The binder covers a mixed surface on a type II toxin-antitoxin system RelE/ParE family toxin from Gemmatimonas sp. Helices and strands form part of the site, along with loops where greasy phenylalanines and prolines lie between positively charged arginines.

The target sequence: MALIAEFHPEARAEFDAAMEYYELVRPRLGSAFLAEVQAATAYAQRLPQAGAPVSDDLRRTFIRRFPYYLLYATEATRIYILAVAHFRRRPGYWRSRSGA

The starting minibinder, 93 residues long: DALLARIREALPGFSDDDYERMYREYRRSAKVFGPLMPDEPFLRHLRRVRASGEAKTIQAIWNWAMSRFVDAYEAQAGDDDDLEDFDDEAFLQ

The two are predicted to dock like this:
Amino acid sequence: MALIAEFHPEARAEFDAAMEYYELVRPRLGSAFLAEVQAATAYAQRLPQAGAPVSDDLRRTFIRRFPYYLLYATEATRIYILAVAHFRRRPGYWRSRSGA
Amino acid sequence: DALLARIREALPGFSDDDYERMYREYRRSAKVFGPLMPDEPFLRHLRRVRASGEAKTIQAIWNWAMSRFVDAYEAQAGDDDDLEDFDDEAFLQ
Repeated sequence: MALIAEFHPEARAEFDAAMEYYELVRPRLGSAFLAEVQAATAYAQRLPQAGAPVSDDLRRTFIRRFPYYLLYATEATRIYILAVAHFRRRPGYWRSRSGA
Repeated sequence: DALLARIREALPGFSDDDYERMYREYRRSAKVFGPLMPDEPFLRHLRRVRASGEAKTIQAIWNWAMSRFVDAYEAQAGDDDDLEDFDDEAFLQ
């Protein structure tokens, strides 16, 4: 059964900001970032257990080429992406997003 | 290169393209996590992840190995600031 992907509002904001940043760096870099995020999301939907365990039911999968990882929870019918996390951010900054 | 050959030795049964991709991703990440990602600890962890059977695809093995170094950074960072001098353009090369 395929899991749907949903983004926490702050993760969507991180994703959008990164795309805007890379588009300003040079042509097509924003769309390349989008493609790699989509590929990592699809991979996590297909094989949610392939992400590295972080804590509780949280897992981390790395985005190719770009200094980001997806942090997600696996739920019965979805993966819930809590962060599109840049390597420069201190790890764990997203913990406030995993409320009840 | 010697590291690429050692990755192949640690992870038998994958394609040459798989090993080259992992090598490239390692080289990118080492630009950022160099002190936390020396070759020998990385190769040791790669072997440990492979031996555990928990990660079966090359991407999963990479996720688990790389996550080890992010966790080590977290332990050192505490509540300190983000990495101030991160150079995205250098990383992407």

Every structure and binding effect described here is computed, and none is measured. At the start, binder helix 4 lies across target Y43, R60 and F62, while helix 2 meets target R64, R65 and F87. A loop and helix 5 continue past target R88 to target Y22. Each design is made from the running best, initially this starting binder, and replacements always refer to binder positions.

## Design 1: W64S and M66I

If W64S and M66I were made in helix 4, would binding suffer? Yes, the predicted loss is large. Binder W64 rests against target A52 and P53 and hydrogen-bonds to the backbone of target A50 and G51, whereas serine keeps no lasting contact. Isoleucine retains methionine's contact with target F62 but loses F87. Reduced nonpolar contact is a plausible cause, though either replacement could be responsible.

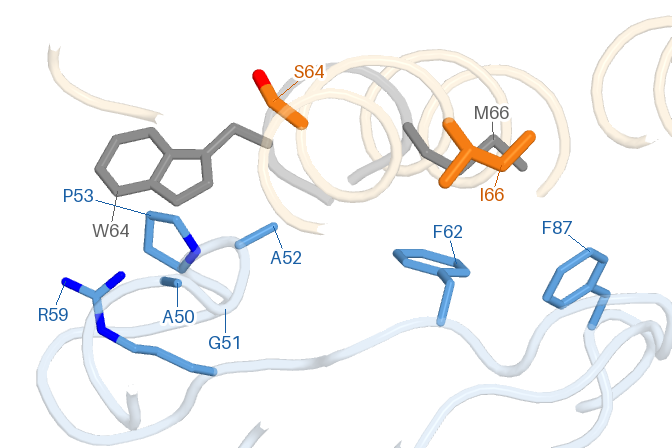
W64S and M66I near target A52, P53, F62 and F87, with old side chains gray, new ones orange and target residues blue. Throughout, dashed lines are the polar contacts of just the one model drawn; the text goes by what most predictions agree on, which may be fewer bonds.

## Design 2: F86L, F91W and L92M

Would you call F86L with F91W and L92M a gain or a loss? A loss, by the prediction. In the binder's loop, F86 touches target P67, H86, F87 and R88, and leucine holds none of them. In helix 5, W91 keeps only target P67 and M92 only target L29. Both lose target R65 and F66, suggesting that this nonpolar cluster fits less well.

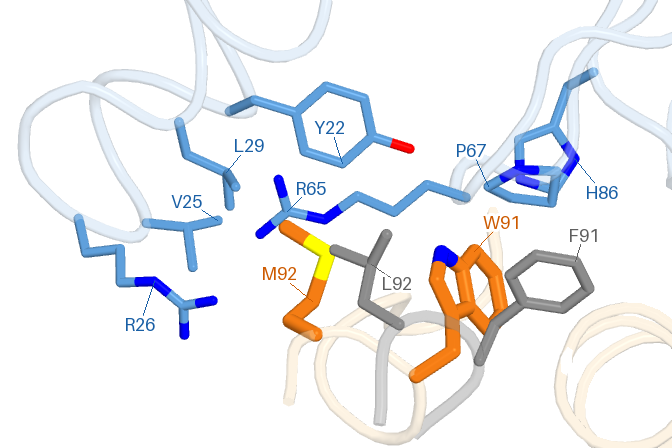
F91W and L92M near target Y22, L29, R65 and P67.

## Design 3: W64F and D88F

What happens to binding with W64F and D88F? It is predicted to stay about level, and the running best is unchanged. Phenylalanine at 64 cannot make tryptophan's hydrogen bonds but still covers target A52 and P53, hinting that packing matters more there. In helix 5, F88 gives up aspartate's hydrogen bonds to target Y22 and H86. The contacts do not explain why this costs so little.

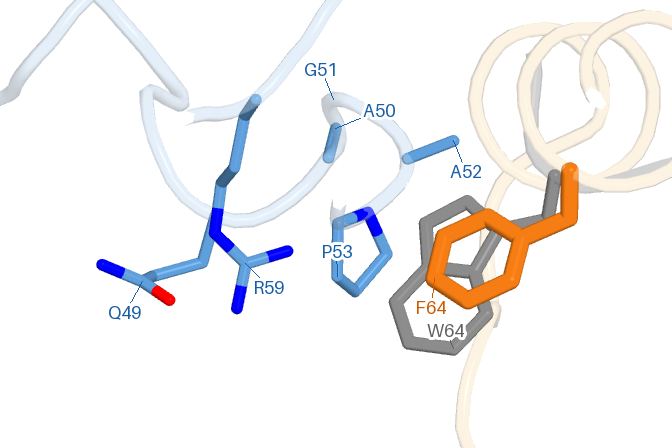
W64F beside target A50, G51, A52 and P53.

## Design 4: M22Y and S67N

Where would you sort M22Y with S67N: stronger, weaker or unchanged? Weaker, as modelled. Position 22 in helix 2 makes no stable target contact either way. In helix 4, N67 keeps serine's hydrogen bond to target R60 and also reaches target A52, P53 and F62. However, binder W64 loses its bonds to the target backbone, so the larger side chain may disturb its neighbours.

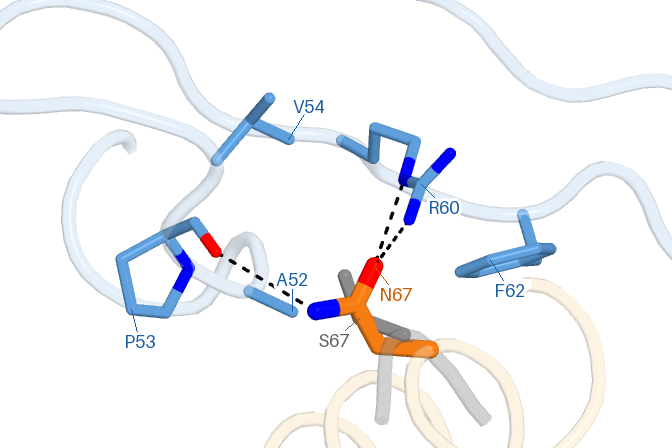
S67N among target A52, P53, R60 and F62.

## Design 5: N63L, S67Q and E89Y

True or false: N63L, S67Q and E89Y together strengthen binding? False; predicted binding is much weaker. Binder N63 normally hydrogen-bonds to target T61 and the backbone of target F62, binder S67 bonds to target R60, and binder E89 touches target V25. The variant cannot be placed reliably, so its contacts are unknown. Leucine's inability to form side-chain hydrogen bonds is one possible cause.

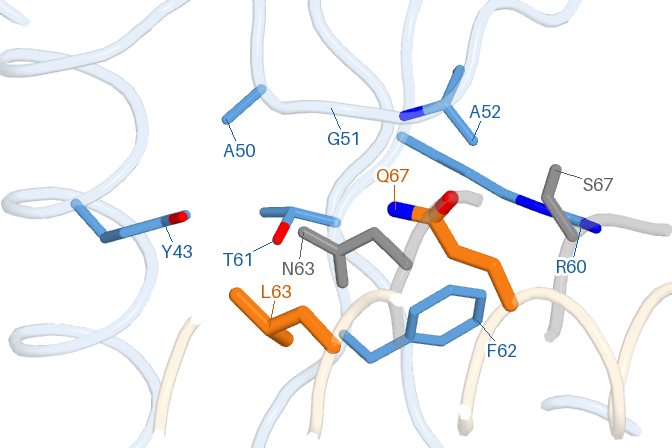
N63L and S67Q near target R60, T61 and F62.

## Design 6: N63H, L83E and E89M

What is the likely effect of N63H, L83E and E89M? A loss in predicted binding. Histidine keeps the bond to the backbone of target F62 but drops the one to target T61. In the binder's loop, E83 loses leucine's packing and backbone pairing with target R88, while M89 in helix 5 leaves target V25. The cost may be spread across all three sites.

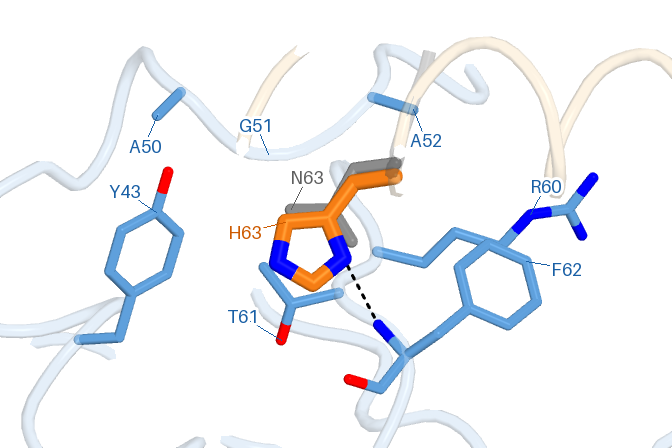
N63H beside target Y43, T61 and F62.

## Design 7: F86Y and F91Y

If F86Y and F91Y were made, would binding suffer? No, it is expected to hold roughly steady, and the starting binder remains the running best. Binder Y91 meets target R65, F66, P67 and F87 just as phenylalanine does. Binder Y86 keeps target H86 and R88 but loses P67 and F87. Position 91 appears to have room for a hydroxyl on its ring.

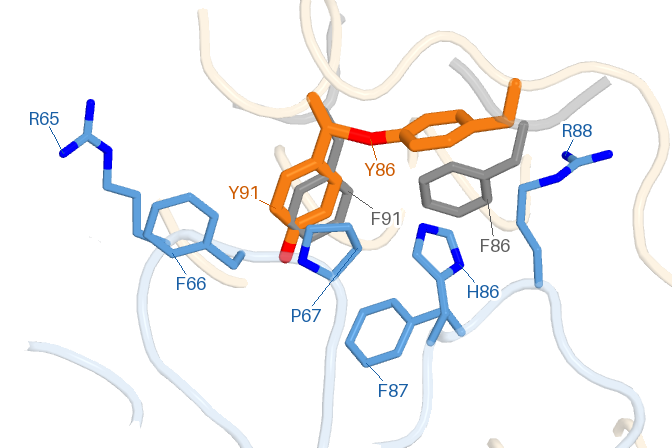
F86Y and F91Y with target R65, F66, P67, H86, F87 and R88.

## Design 8: F33V and E89M

In your view, is F33V with E89M a gain or a loss? Seemingly a loss, as computed. F33 in helix 2 leans on target F87, and the shorter valine loses that contact. Binder M89 keeps target V25 and adds target L29, but this apparently does not make up for the missing aromatic pair and the helix 5 packing lost at target Y21 and Y22.

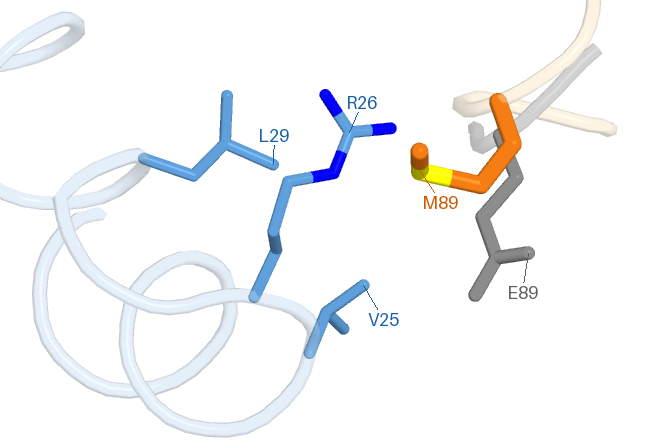
E89M near target V25, R26 and L29.

## Design 9: T57Y and D79E

What happens to binding with the loop replacements T57Y and D79E? It is predicted to fall sharply. Binder T57 hydrogen-bonds to target Y43, whereas tyrosine lies against target L47 instead. Binder W64 also loses its bonds to the target backbone. Position 79 only grazes the target either way, so one reading is that a bulky ring at 57 unsettles nearby helix 4.

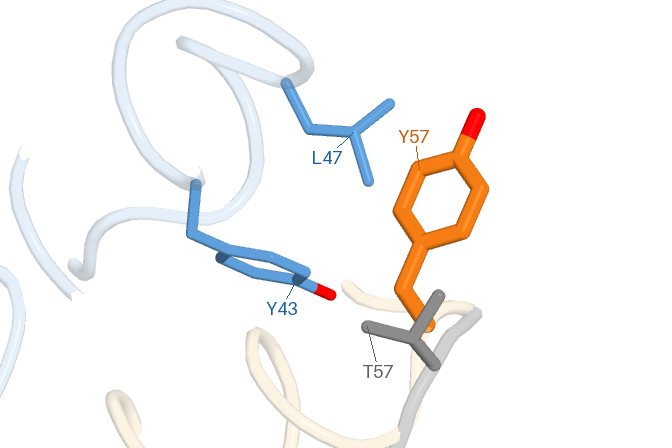
T57Y beside target Y43 and L47.

## Design 10: F86T and F91V

Does F86T with F91V belong under stronger, weaker or no change? No real change is predicted, and neither is carried forward. Threonine loses the ring's contacts at 86. Binder V91 keeps target F66, adds target L29 and bonds through its backbone to target R65, while binder V32 picks up target P67 and R88. This rearrangement may compensate for the missing rings.

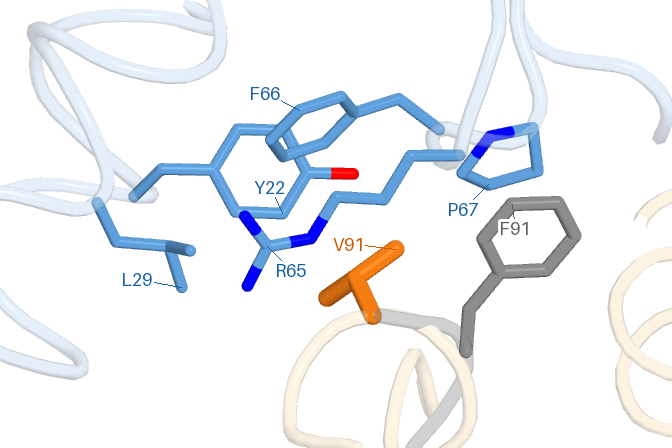
F91V near target L29, R65 and F66, with the old binder laid onto the new pose.

## Design 11: T57D and F91Y

True or false: T57D with F91Y strengthens binding? True, predicted binding improves, and this becomes the running best. Aspartate, a compact hydrogen-bond acceptor, keeps the bond to target Y43 and adds packing against it. Binder Y91 preserves the ring's contacts. Elsewhere, binder E74 gains a hydrogen bond to target Y69, and binder D82 a salt bridge to target R88. Design 7, level with F91Y present, hints at a role for T57D without isolating it.

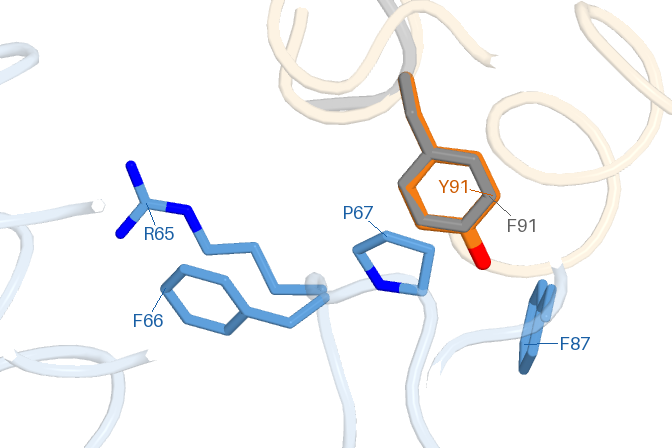
F91Y against target R65, F66, P67 and F87.

## Design 12: R28E and F33N

What is the likely effect of R28E with F33N in helix 2? A large predicted loss. Binder R28 lies against target R65 despite their shared positive charge, so glutamate might seem a better partner. Yet no dependable bound arrangement emerges. Removing the ring that meets target F87 may contribute, as in design 8, but the charge reversal cannot be judged separately.

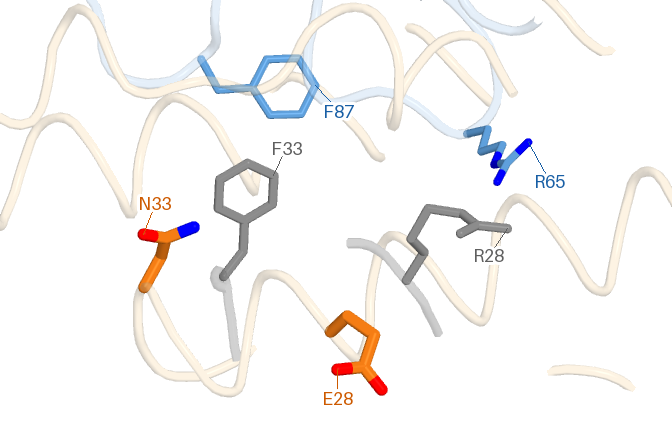
R28E and F33N near target R65 and F87, with the variant laid onto the earlier design's pose.

## Design 13: N63Y, E74D and D88L

If N63Y, E74D and D88L were made, would binding suffer? Yes, it is predicted to weaken. Binder Y63 touches target T61 and F62, and binder L88 touches target Y22, but both lose the hydrogen bonds of the residues they replace. Binder D74 trades the bond to target Y69 for a salt bridge with target R90. Packing seems an incomplete substitute for the lost polar contacts.

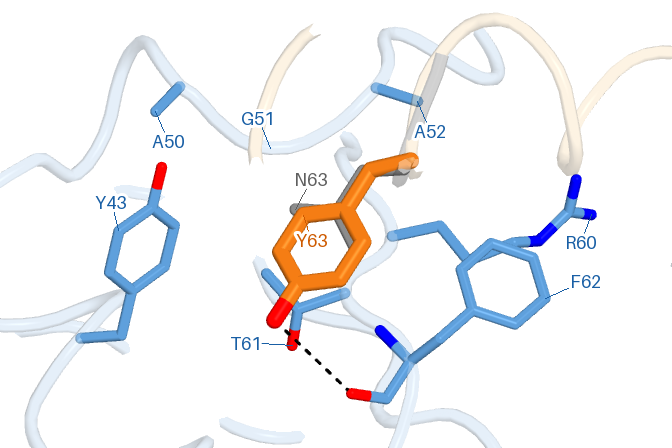
N63Y beside target Y43, T61 and F62.

## Design 14: E25V, S67A and D88G

Would you judge E25V, S67A and D88G a gain or a loss? A heavy loss, by the prediction. In the running best, binder E25 hydrogen-bonds to the backbone of target R65, binder S67 to target R60, and binder D88 to target Y22 and H86. Stripping polar groups from three helices at once may be why the variant has no trustworthy placement on the target.

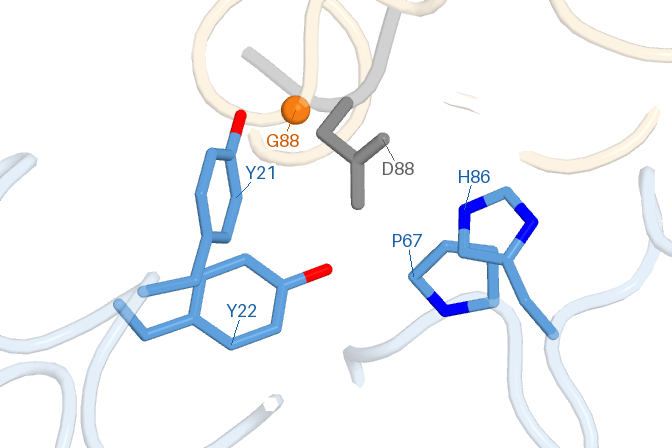
D88G near target Y21, Y22, P67 and H86.

## Design 15: W64L, V70L and D80E

What happens to binding with W64L, V70L and D80E? It is predicted to go up, and all three join the running best. Binder L64 keeps only target A52, binder L70 sits against target F62 and Y69, and loop position 80 still just brushes target R90. New hydrogen bonds link binder Q59 and N63 to the backbones of target F62 and A50, respectively. Perhaps the leucines let helix 4 settle differently while preserving the nonpolar contact that serine at 64 lacks.

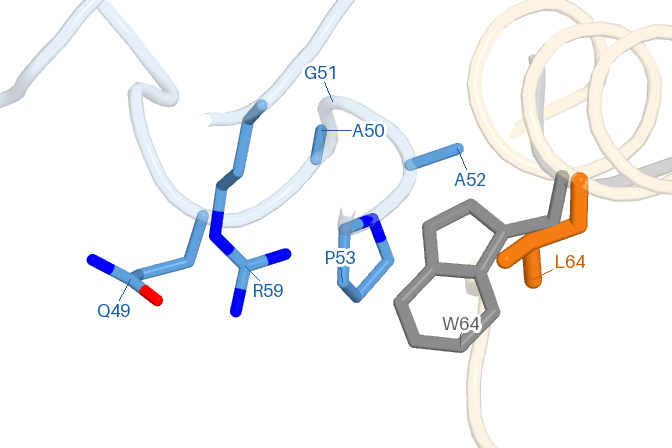
W64L beside target A50, G51, A52 and P53.

## Design 16: E54K and D71N

Which bin suits E54K with D71N: stronger, weaker or unchanged? About unchanged, as modelled, so the running best stands. Binder loop position 54 has no lasting target contact in either form. In helix 4, neutral asparagine turns the salt bridge with target R60 into a hydrogen bond, which may suffice. Binder D82 loses target R89 and R90, while binder Y73 gains target R88, a possible offset.

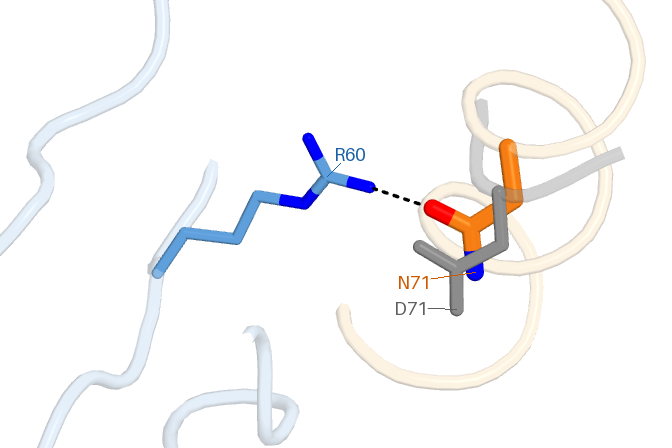
D71N beside target R60.

## Design 17: R21Y and S29N

True or false: R21Y with S29N in helix 2 strengthens binding? True, the prediction improves, and both are carried into the running best. Binder R21 places a positive charge against target R64. Tyrosine keeps the contact without the repulsion, and aromatic rings generally pair well with arginine. That is a plausible explanation, although binder N29 now skims target F87 and may contribute.

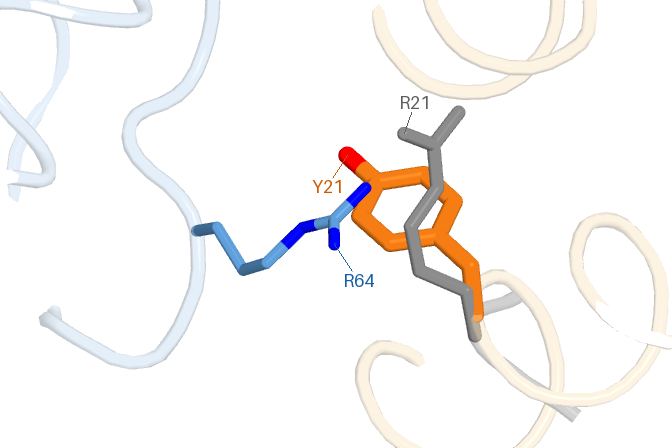
R21Y beside target R64.

## Design 18: D71N and D79E

What is the likely effect of D71N with D79E? No real change in predicted binding, and neither is kept. Asparagine again hydrogen-bonds to target R60 in place of the salt bridge, and binder loop position 79 makes no stable contact with either side chain. Together with design 16, this suggests that position 71 can do without a full charge.

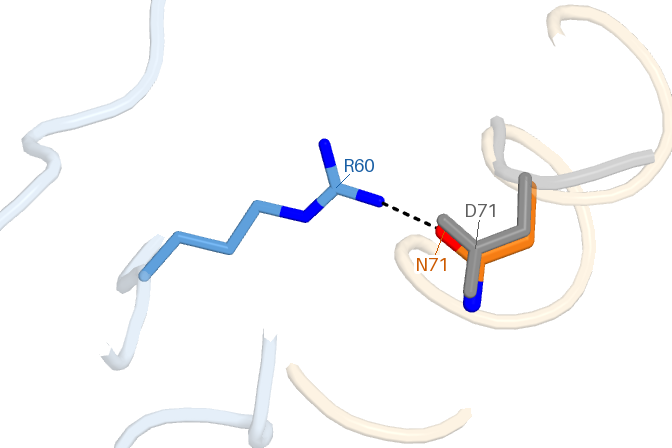
D71N with target R60.

## What this target wants

The best design overall is design 17, which carries R21Y, S29N, T57D, W64L, V70L, D80E and F91Y. Its interface is modelled with confidence, and it is predicted to bind far better than the start.

Its sequence: DALLARIREALPGFSDDDYEYMYREYRRNAKVFGPLMPDEPFLRHLRRVRASGEAKDIQAIWNLAMSRFLDAYEAQAGDEDDLEDFDDEAYLQ

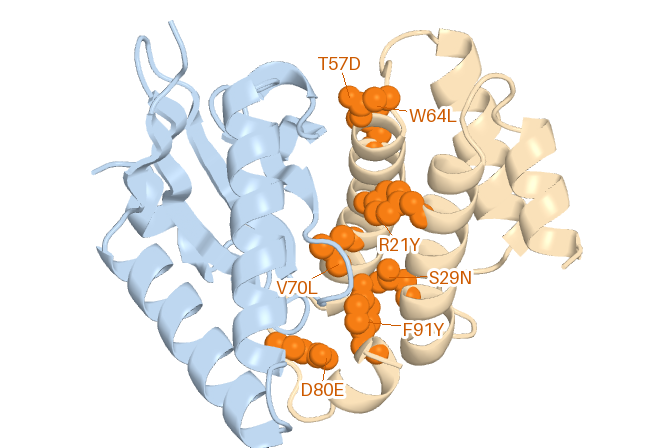
The final complex, with the target pale blue, the binder pale orange and side chains that differ from the start as orange spheres.

Around helix 4, the predictions favor compact polar side chains: aspartate at binder 57 for target Y43, asparagine at 63 for target T61 and the nearby backbone, and serine at 67 for target R60. Binder 71 can meet that arginine with aspartate or asparagine. Between these, leucines at binder 64 and 70 suit target A52, F62 and Y69.

In helix 2, the predictions favor tyrosine at binder 21 against target R64 and phenylalanine at binder 33 against target F87. Near the binder's end, D82 and L83 hold the target's arginine-rich loop, while binder F86, D88, Y91 and L92 cover the patch around target Y22, F66 and P67. That region accepts some changes at binder 86, 88 and 91, depending on the combination.

The predictions argue against bulky rings at binder 57 or 63, serine at 64, losing the ring at 33, and removing several hydrogen-bonding side chains together. Each of these lessons is inferred from replacements made in combination.